# Substitutions in a minibinder against spore-associated protein A

The target was spore-associated protein A. Its binding site was a face of beta strands mixing aromatic and polar side chains, bordered by loops and a helical stretch near the C-terminus.

Target sequence: MQAVGATLTAVGAIGAGLLVTAPAAGAATAGATASYNGVCGSGYKVVNSMPIGSTGTVYLTYNSATGKNCTVTIRNTTGTPTYMVAYVRNIESGADQYDEGDYRSYAGPVYVSARGACVEWGGVIGNLQAWNYGSNCGALAAKAPQKDWFAGQR

Starting minibinder, 68 residues: QRYTASERRLLAADEVLQEAQELGEVTPEILEAFEAAGRRIVEEGLDDKLPIPARFVYKRYQRLLEER

Computed backbone of the complex, before any changes:
């Protein structure tokens, strides 16, 4: 029996699935860093992520069929329930969703319709947090005001 | 719109601080700007009305004060 995560990942890679989806090898082997767990559902693909200190990662996913972004915050180590948040907001419409609680493994999924719009997103694990104040603007990236989100605050 | 001017200053300062922490380049000036923005939130009585993410960024400011 090969190592649980690494062995299954290696077999998948040899079987072509891992090579096509190679994110599992990098994420799974990066110092016990948890990878995206698929909880956003069918059709959602990771389009961005941010580390939350050394304790976990917040993932931003997108489903092109539905036009929705989904955010999930995932701990590197499942354990005693710890305060966690997952958050996503469509900057243009103002629609948002968050999940907050004491969780063993992940917070979320949370969703927003965001086709062609920038999203504000992030997560919390314990006293650590990461936020992105505007990203993943779809086909309108050239018009996206990511850099200008705080222009009135210099 | 969503944020008051003081809240926008807090989030802007947090963005700088977050990037500096990732690069290992936090300076006294970056910390002072973040702390000043947090003080402004308290002075304006905004601290119990903050939307996400500002609510959690303000909690980071509070923890920084406790560490000093």
């Amino acid at each position: 029996m090969q190592a649980v995560g690494a062995t299954l990942t290696a077999v998948g890679a040899i079987g072509a699935g891992l090579l096509v989806t190679a994110p599992a090898a990098g994420a799974a082997t990066a110092g016990a860093t948890a990878s995206y767990n698929g909880v956003c559902g069918s059709g959602y693909k990771v389009v961005n992520s941010m580390p939350i200190g050394s304790t976990g990662t917040v993932y931003l996913t997108y489903n092109s069929a539905t036009g929705k972004n989904c955010t999930v915050t995932i701990r590197n180590t499942t354990g005693t329930p710890t305060y966690m948040v997952a958050y996503v907001r469509n900057i243009e419409s103002g629609a948002d969703q968050y999940d907050e609680g004491d969780y063993r493994s992940y917070a979320g999924p949370v969703y927003v319709s965001a086709r062609g719009a920038c999203v504000e997103w992030g997560g919390v694990i314990g006293n650590l947090q990461a936020w992105n104040y505007g990203s993943n603007c779809g086909a309108l990236a050239a018009k996206a005001p990511q850099k200008d989100w705080f222009a009135g605050q210099r | 719109q969503r944020y008051t001017a003081s809240e926008r200053r807090l989030l802007a300062a947090d963005e700088v601080l977050q990037e500096a922490q990732e690069l290992g380049e936090v300076t006294p000036e970056i910390l002072e700007a973040f702390e000043a923005a947090g003080r402004r939130i308290v002075e304006e009585g905004l601290d119990d009305k903050l939307p996400i993410p500002a609510r959690f960024v303000y909690k980071r400011y509070q923890r920084l004060l406790e560490e000093r």

Binding was never measured, and all structures and outcomes here were computed predictions.

The binder met the target through its N-terminal loop, helix 1 and helix 3. Each mutant was built on and compared with the baseline, meaning the best design up to that point. All substitutions were in the binder.

## Aspartate in place of Glu15, glutamine in place of Phe56, leucine in place of Arg60

Glu15 in helix 1 lay against target Tyr133 and Phe150. In helix 3, Phe56 covered target Tyr83, Val85, Val124 and Trp131, and Arg60 touched target Gln129. This mutant's predicted affinity sank far below the baseline. It could not be placed reliably on the target, and the three effects could not be separated.

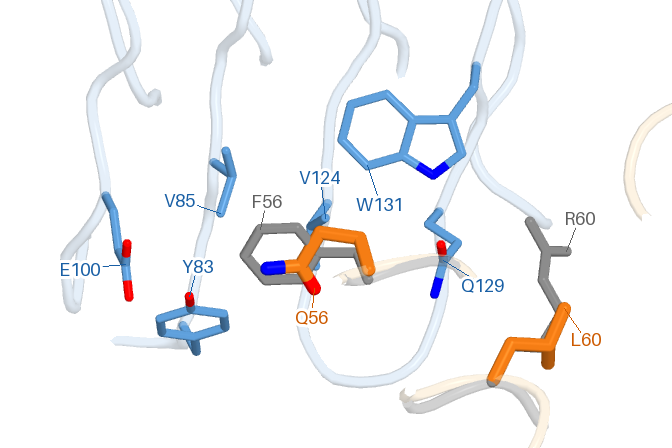
Glutamine in place of Phe56 and leucine in place of Arg60 on the baseline pose, with old side chains gray, new ones orange and target residues, including Trp131, blue. Throughout, dashed lines are the polar contacts of just the one model drawn; some don't hold up in repeat predictions, and the text doesn't count them.

## Tyrosine in place of Pro53, asparagine in place of Arg63

In helix 3, Pro53 nestled among target Tyr87, Glu120, Trp131 and Tyr133, while Arg63 met target Asn127. When both substitutions were introduced, the modelled complex was weaker. Its geometry was uncertain, but tyrosine may have been too large for proline's space.

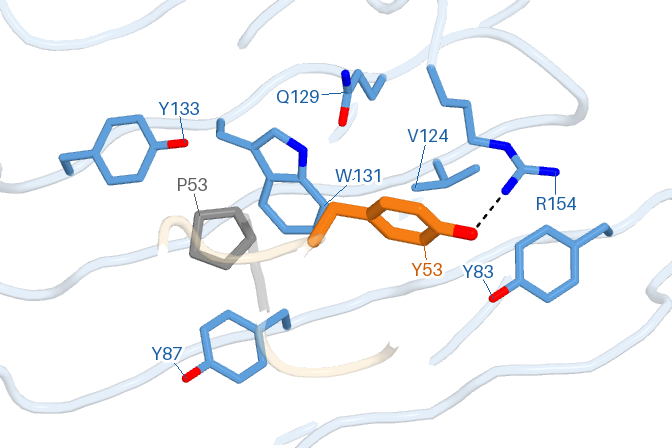
Tyrosine in place of Pro53, with target Tyr87, Trp131 and Tyr133.

## Glutamine in place of Phe56

Besides covering the hydrophobic patch, Phe56 hydrogen-bonded through its backbone to target Gln129. Carrying glutamine there, the design was predicted to be a much weaker binder than the baseline. No dependable pose emerged, suggesting that the starting interface relied on nonpolar packing here.

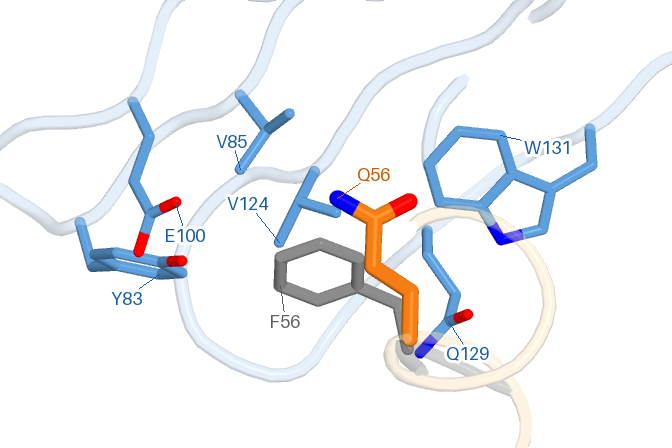
Glutamine in place of Phe56 on the baseline pose, with target Tyr83, Val85, Val124 and Trp131.

## Leucine in place of Glu15 and Arg60, valine in place of Phe56

Glu15 had touched target Tyr133 and Phe150, Phe56 the hydrophobic patch, and Arg60 target Gln129. The prediction for these substitutions: essentially no change in binding.

Val56 still reached target Val85, Val124 and Trp131. Leu15 added target Gln146, and Leu60 added target Val124 and Asn127. A smaller nonpolar residue apparently sufficed at position 56, at least alongside the leucines. The starting design remained the baseline.

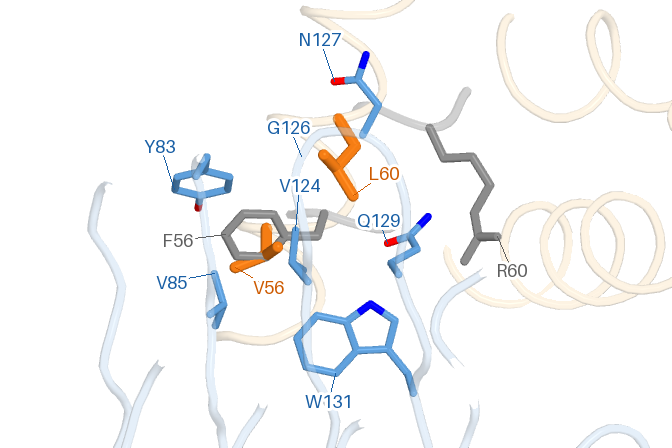
Valine in place of Phe56 and leucine in place of Arg60, with target Val85, Val124, Asn127 and Trp131.

## Histidine in place of Pro51, glutamine in place of Phe56

The binder's Pro51, in a loop, had no lasting target contact, whereas Phe56 sat on the hydrophobic patch. This mutant was computed to be a much weaker binder than the baseline. Its placement was unresolved, and histidine evidently did not compensate for the glutamine.

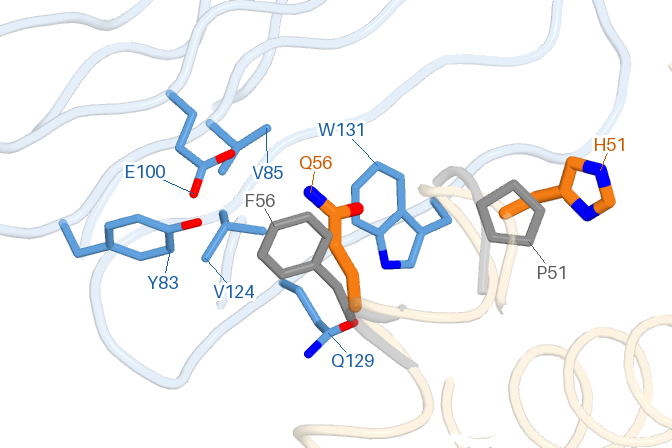
Histidine in place of Pro51 and glutamine in place of Phe56 on the baseline pose, with target Tyr83 and Trp131.

## Lysine in place of Arg9, serine in place of Ala12

In helix 1, Arg9 had no regular partner and Ala12 rested on target Phe150. Relative to the baseline, the mutant was predicted to bind worse. There was no trustworthy pose, though a hydroxyl may have suited the aromatic ring less than alanine's methyl did.

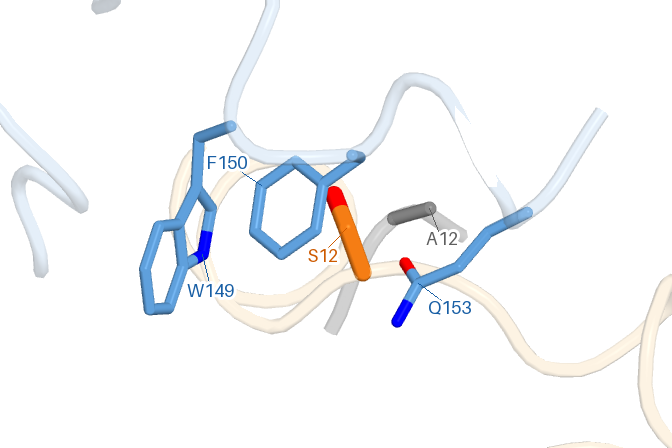
Serine in place of Ala12 on the baseline pose, with target Trp149, Phe150 and Gln153.

## Tryptophan in place of Leu11, phenylalanine in place of Ala12, tyrosine in place of Arg60

Leu11 contacted target Tyr133 and shared target Phe150 with Ala12, while Arg60 met target Gln129. The mutant's computed affinity fell below the baseline. No clear binding mode appeared, perhaps because two adjacent large rings crowded helix 1 against the target.

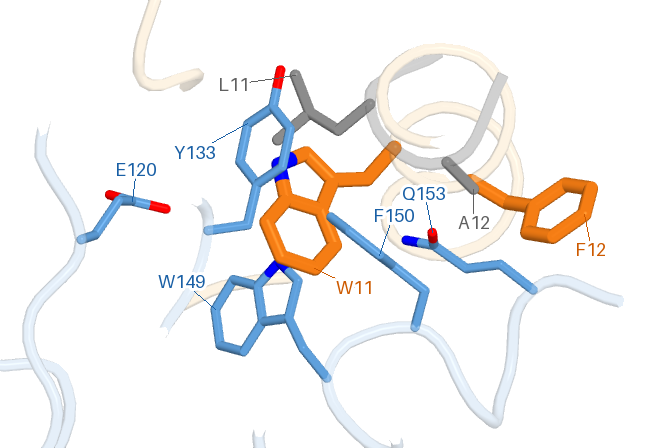
Tryptophan in place of Leu11 and phenylalanine in place of Ala12 on the baseline pose, with target Tyr133 and Phe150.

## Asparagine in place of Asp14, glutamine in place of Phe56

Asp14 in helix 1 hydrogen-bonded to target Tyr133, and Phe56 covered the hydrophobic patch. When this pair was introduced, the predicted complex was tighter, and the mutant became the baseline.

Gln56 hydrogen-bonded to target Tyr83 while still lying against target Val124 and Trp131. Asn14 had no stable partner. Elsewhere, binder Arg2 gained a salt bridge to target Glu120, while binder Ile52 lost its backbone hydrogen bond to target Tyr87.

Glutamine alone had been very unfavorable, so Asn14 made the difference, although its own contacts did not explain how. Removing the charge may have let the binder settle where glutamine's amide was useful.

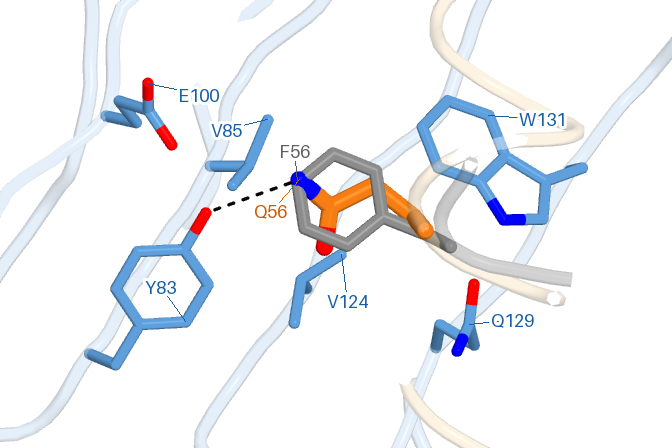
Glutamine in place of Phe56, with target Tyr83, Val124, Gln129 and Trp131.

## Proline in place of Arg2

In the N-terminal loop, Arg2 bonded to target Tyr87 and Glu120, despite lying against the like-charged target Arg89. Carrying proline, the design was expected to be a weaker binder than the baseline. Pro2 held no persistent contact, so the lost hydrogen bond and salt bridge were the likely cost.

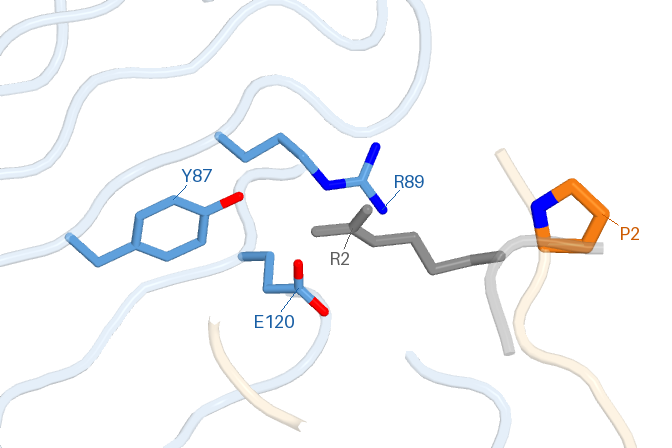
Proline in place of Arg2, with target Tyr87, Arg89 and Glu120.

## Lysine in place of Arg2

Lysine retained the positive charge that Arg2 offered to target Glu120. The computed result: a much worse binder. The mutant found no reliable pose. Arginine's branched guanidinium may have been needed to engage target Tyr87 and Glu120 together, but that did not explain why lysine fared worse than proline.

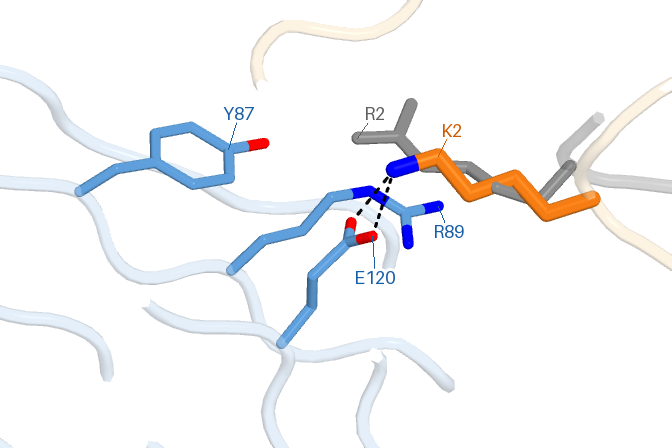
Lysine in place of Arg2, with target Tyr87, Arg89 and Glu120.

## Arginine in place of Lys59

Lys59 in helix 3 hydrogen-bonded to target Tyr83. The arginine mutant was about the same as the baseline in predicted binding and was not kept. Arg59 preserved that bond and formed a salt bridge with target Glu100, so either long cation seemed to serve.

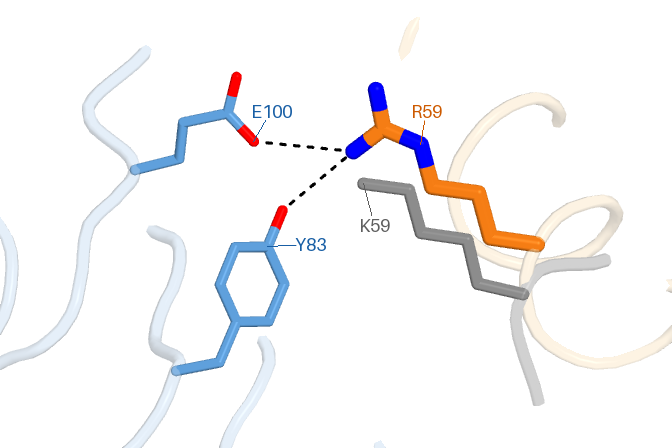
Arginine in place of Lys59, with target Tyr83 and Glu100.

## Tryptophan in place of Leu11, asparagine in place of Gln18

In helix 1, Leu11 leaned on target Tyr133, and Gln18 hydrogen-bonded to the backbone of target Gln129. Relative to the baseline, the mutant was predicted to bind far worse. Its pose was uncertain; tryptophan may have been too bulky, or asparagine too short to reach.

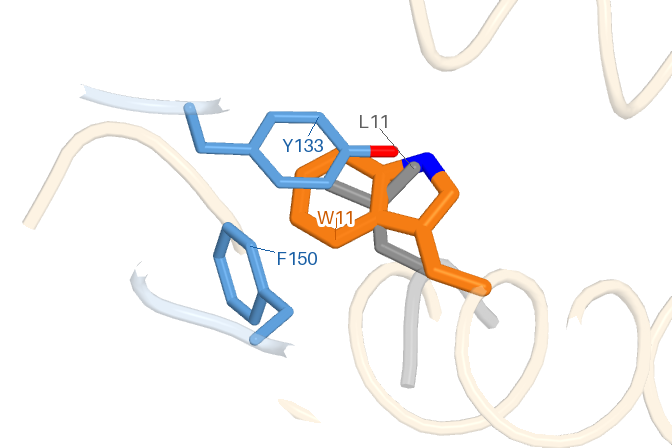
Tryptophan in place of Leu11, with target Tyr133 and Phe150.

## Glutamine in place of Arg8, tyrosine in place of Ala12, threonine in place of Gln18

Along helix 1, Arg8 touched target Trp149 and Gln153, Ala12 met target Phe150, and Gln18 bonded to the target backbone. The mutant's predicted affinity dropped far below the baseline. No pose was convincing. Crowding at position 12 and lost reach at position 18 both fitted earlier results, but neither was isolated.

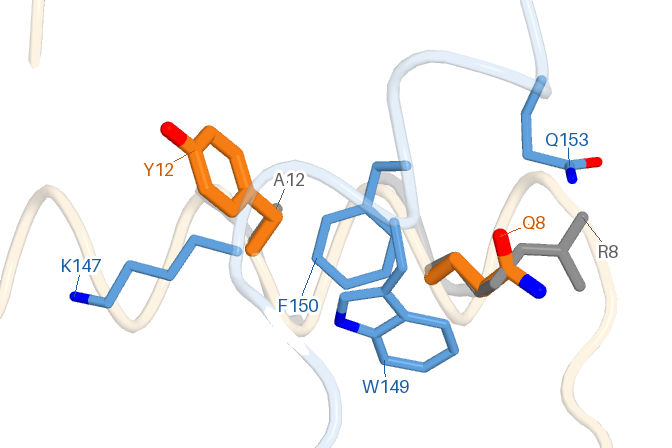
Glutamine in place of Arg8 and tyrosine in place of Ala12 on the baseline pose, with target Trp149, Phe150 and Gln153.

## Aspartate in place of Glu15, alanine in place of Val57, leucine in place of Arg60

In this baseline, Glu15 only grazed target Trp131 and Tyr133, and Arg60 brushed target Asn127 through Gln129. Val57 in helix 3 hydrogen-bonded through its backbone to target Gln129. When the three substitutions were introduced, the modelled complex was much tighter, and all were carried forward.

Asp15 hydrogen-bonded to target Tyr133 and Leu60 settled against target Asn127, although Ala57 lost the backbone bond. Binder Asn14 gained a hydrogen bond to target Gln129, and binder Gln18 one to the backbone of target Asn127.

Shorter side chains may have allowed a closer fit, but none could be credited individually. Asp15 and Leu60 had also appeared in the first mutant, so their value seemed to depend on the surrounding residues.

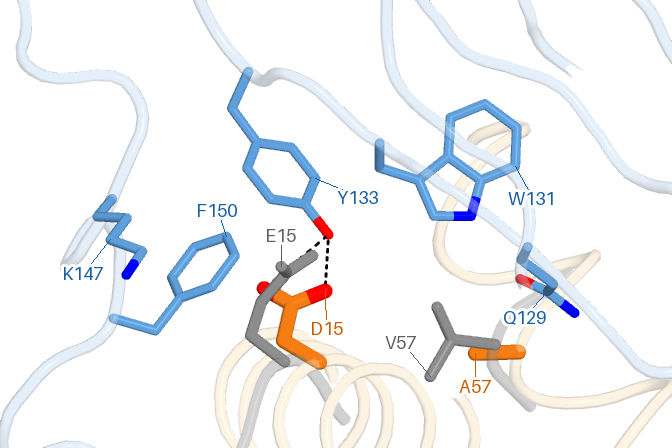
Aspartate in place of Glu15 and alanine in place of Val57, with target Gln129, Trp131 and Tyr133.

## Aspartate in place of Arg2, histidine in place of Glu67

Arg2 still bonded to target Tyr87 and Glu120, while Glu67, late in helix 3, skimmed target Asn127. Carrying both substitutions, the design was predicted to be a weaker binder than the baseline. Neither new residue held a contact. Asp2 did not pair with target Arg89, and losing arginine's bonds was the likelier cause.

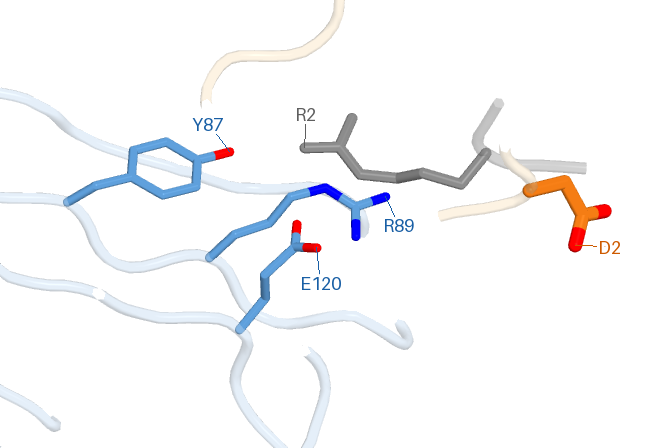
Aspartate in place of Arg2, with target Tyr87, Arg89 and Glu120.

## Aspartate in place of Val16, leucine in place of Gln56, glutamate in place of Leu60

Val16 in helix 1 touched target Arg154, Gln56 hydrogen-bonded to target Tyr83 and Tyr98, and Leu60 met target Asn127. The prediction for this combination: a much worse binder.

Asp16 formed a salt bridge with target Arg154, but Glu60 scarcely reached the target. Leu56 covered the hydrophobic patch without bonding to the tyrosines, and binder Lys59 lost its bonds to target Tyr83 and Glu100. That polar network may have been worth more than the new salt bridge.

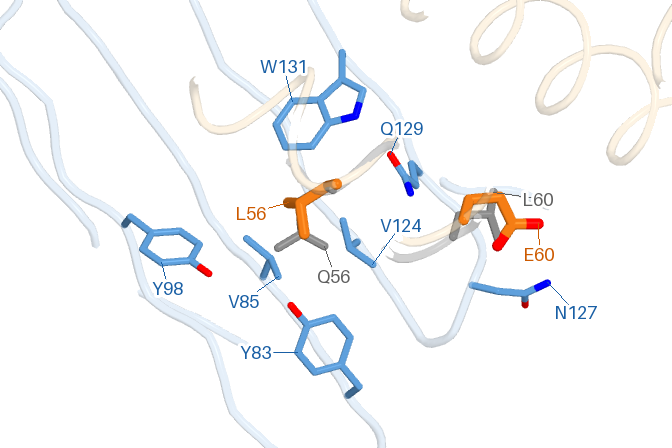
Leucine in place of Gln56 and glutamate in place of Leu60, with target Tyr83, Tyr98 and Asn127.

## Phenylalanine in place of Asn14, isoleucine in place of Glu67

Asn14 hydrogen-bonded to target Gln129, and Glu67 made only glancing contact with target Asn127. This mutant was modelled as a much weaker binder than the baseline. It had no well-defined pose, possibly because a large ring displaced a small polar partner.

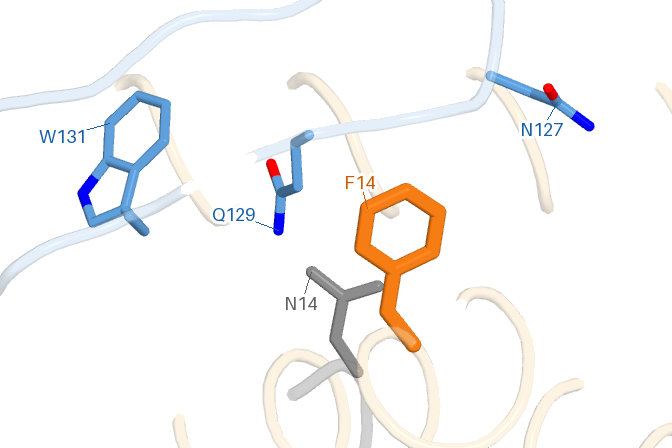
Phenylalanine in place of Asn14, with target Asn127, Gln129 and Trp131.

## Histidine in place of Tyr3

In the N-terminal loop, Tyr3 hydrogen-bonded to target Glu120 and touched target Phe150. Relative to the baseline, the histidine mutant was expected to bind worse. His3 kept the hydrogen bond but lost the packing, and binder Arg2 lost its bonds to target Tyr87 and Glu120. Tyrosine probably helped position its neighbor.

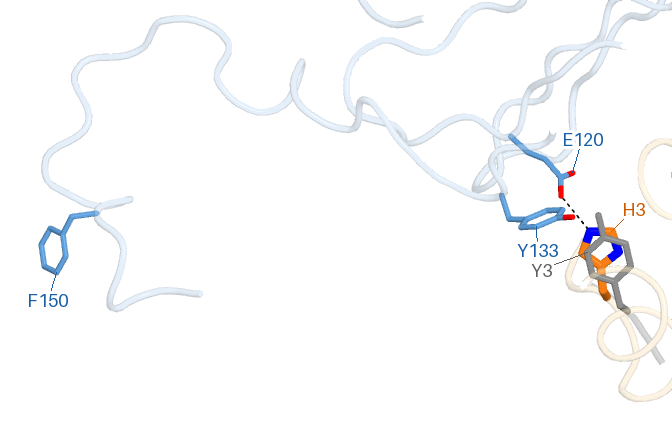
Histidine in place of Tyr3, with target Glu120, Tyr133 and Phe150.

## Methionine in place of Gln21

Gln21 in helix 1 lay against target Leu128. The methionine mutant's predicted affinity rose above the baseline, and the substitution was kept. Met21 touched the same leucine, and binder Glu22 gained contact with target Gly53. A nonpolar side chain probably matched leucine better than an amide of similar length.

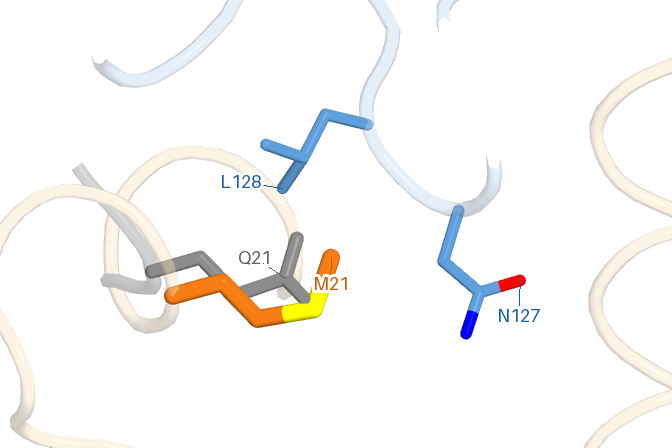
Methionine in place of Gln21, with target Asn127 and Leu128.

## The resulting design

The best design carried Asn14, Asp15, Met21, Gln56, Ala57 and Leu60. It was predicted to bind far better than the starting design, with a confidently modelled interface.

Final sequence: QRYTASERRLLAANDVLQEAMELGEVTPEILEAFEAAGRRIVEEGLDDKLPIPARQAYKLYQRLLEER

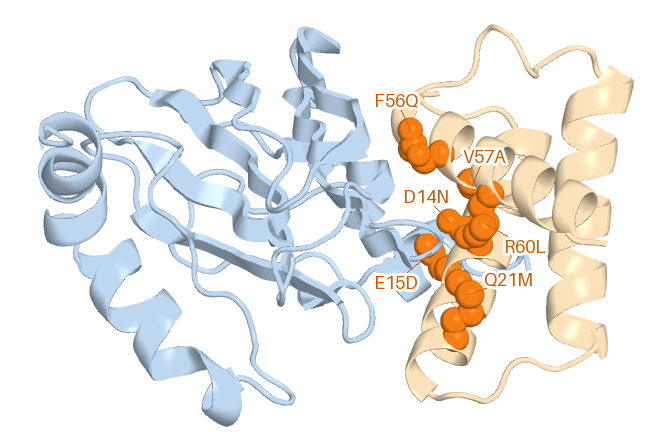
The whole final complex, with the target pale blue, the binder pale orange and side chains that differ from the start as orange spheres.

## What the predictions favored

In the binder's N-terminal loop, the predictions favored arginine at position 2, bonded to target Tyr87 and Glu120, with tyrosine beside it at 3. Neither lysine at 2 nor histidine at 3 was an adequate stand-in.

Along helix 1, they favored leucine at 11 and alanine at 12 near target Phe150, and methionine at 21 against target Leu128. Between these lay hydrogen-bonding residues: asparagine at 14 for target Gln129, aspartate at 15 for target Tyr133, and glutamine at 18 for the target backbone. Every mutant with a large ring at 11, 12 or 14, or a shorter residue at 18, fared worse, though always alongside other substitutions.

In helix 3, the favored design kept Ile52 and Pro53 against the target's aromatic rings, a cation at 59 near target Tyr83 and Glu100, and leucine at 60 beside target Asn127. Position 56 depended on context. With binder Asp14, the predictions favored a nonpolar residue there and strongly disfavored glutamine. With binder Asn14, glutamine both covered the hydrophobic patch and bonded to target Tyr83, so the predictions favored introducing those two substitutions together.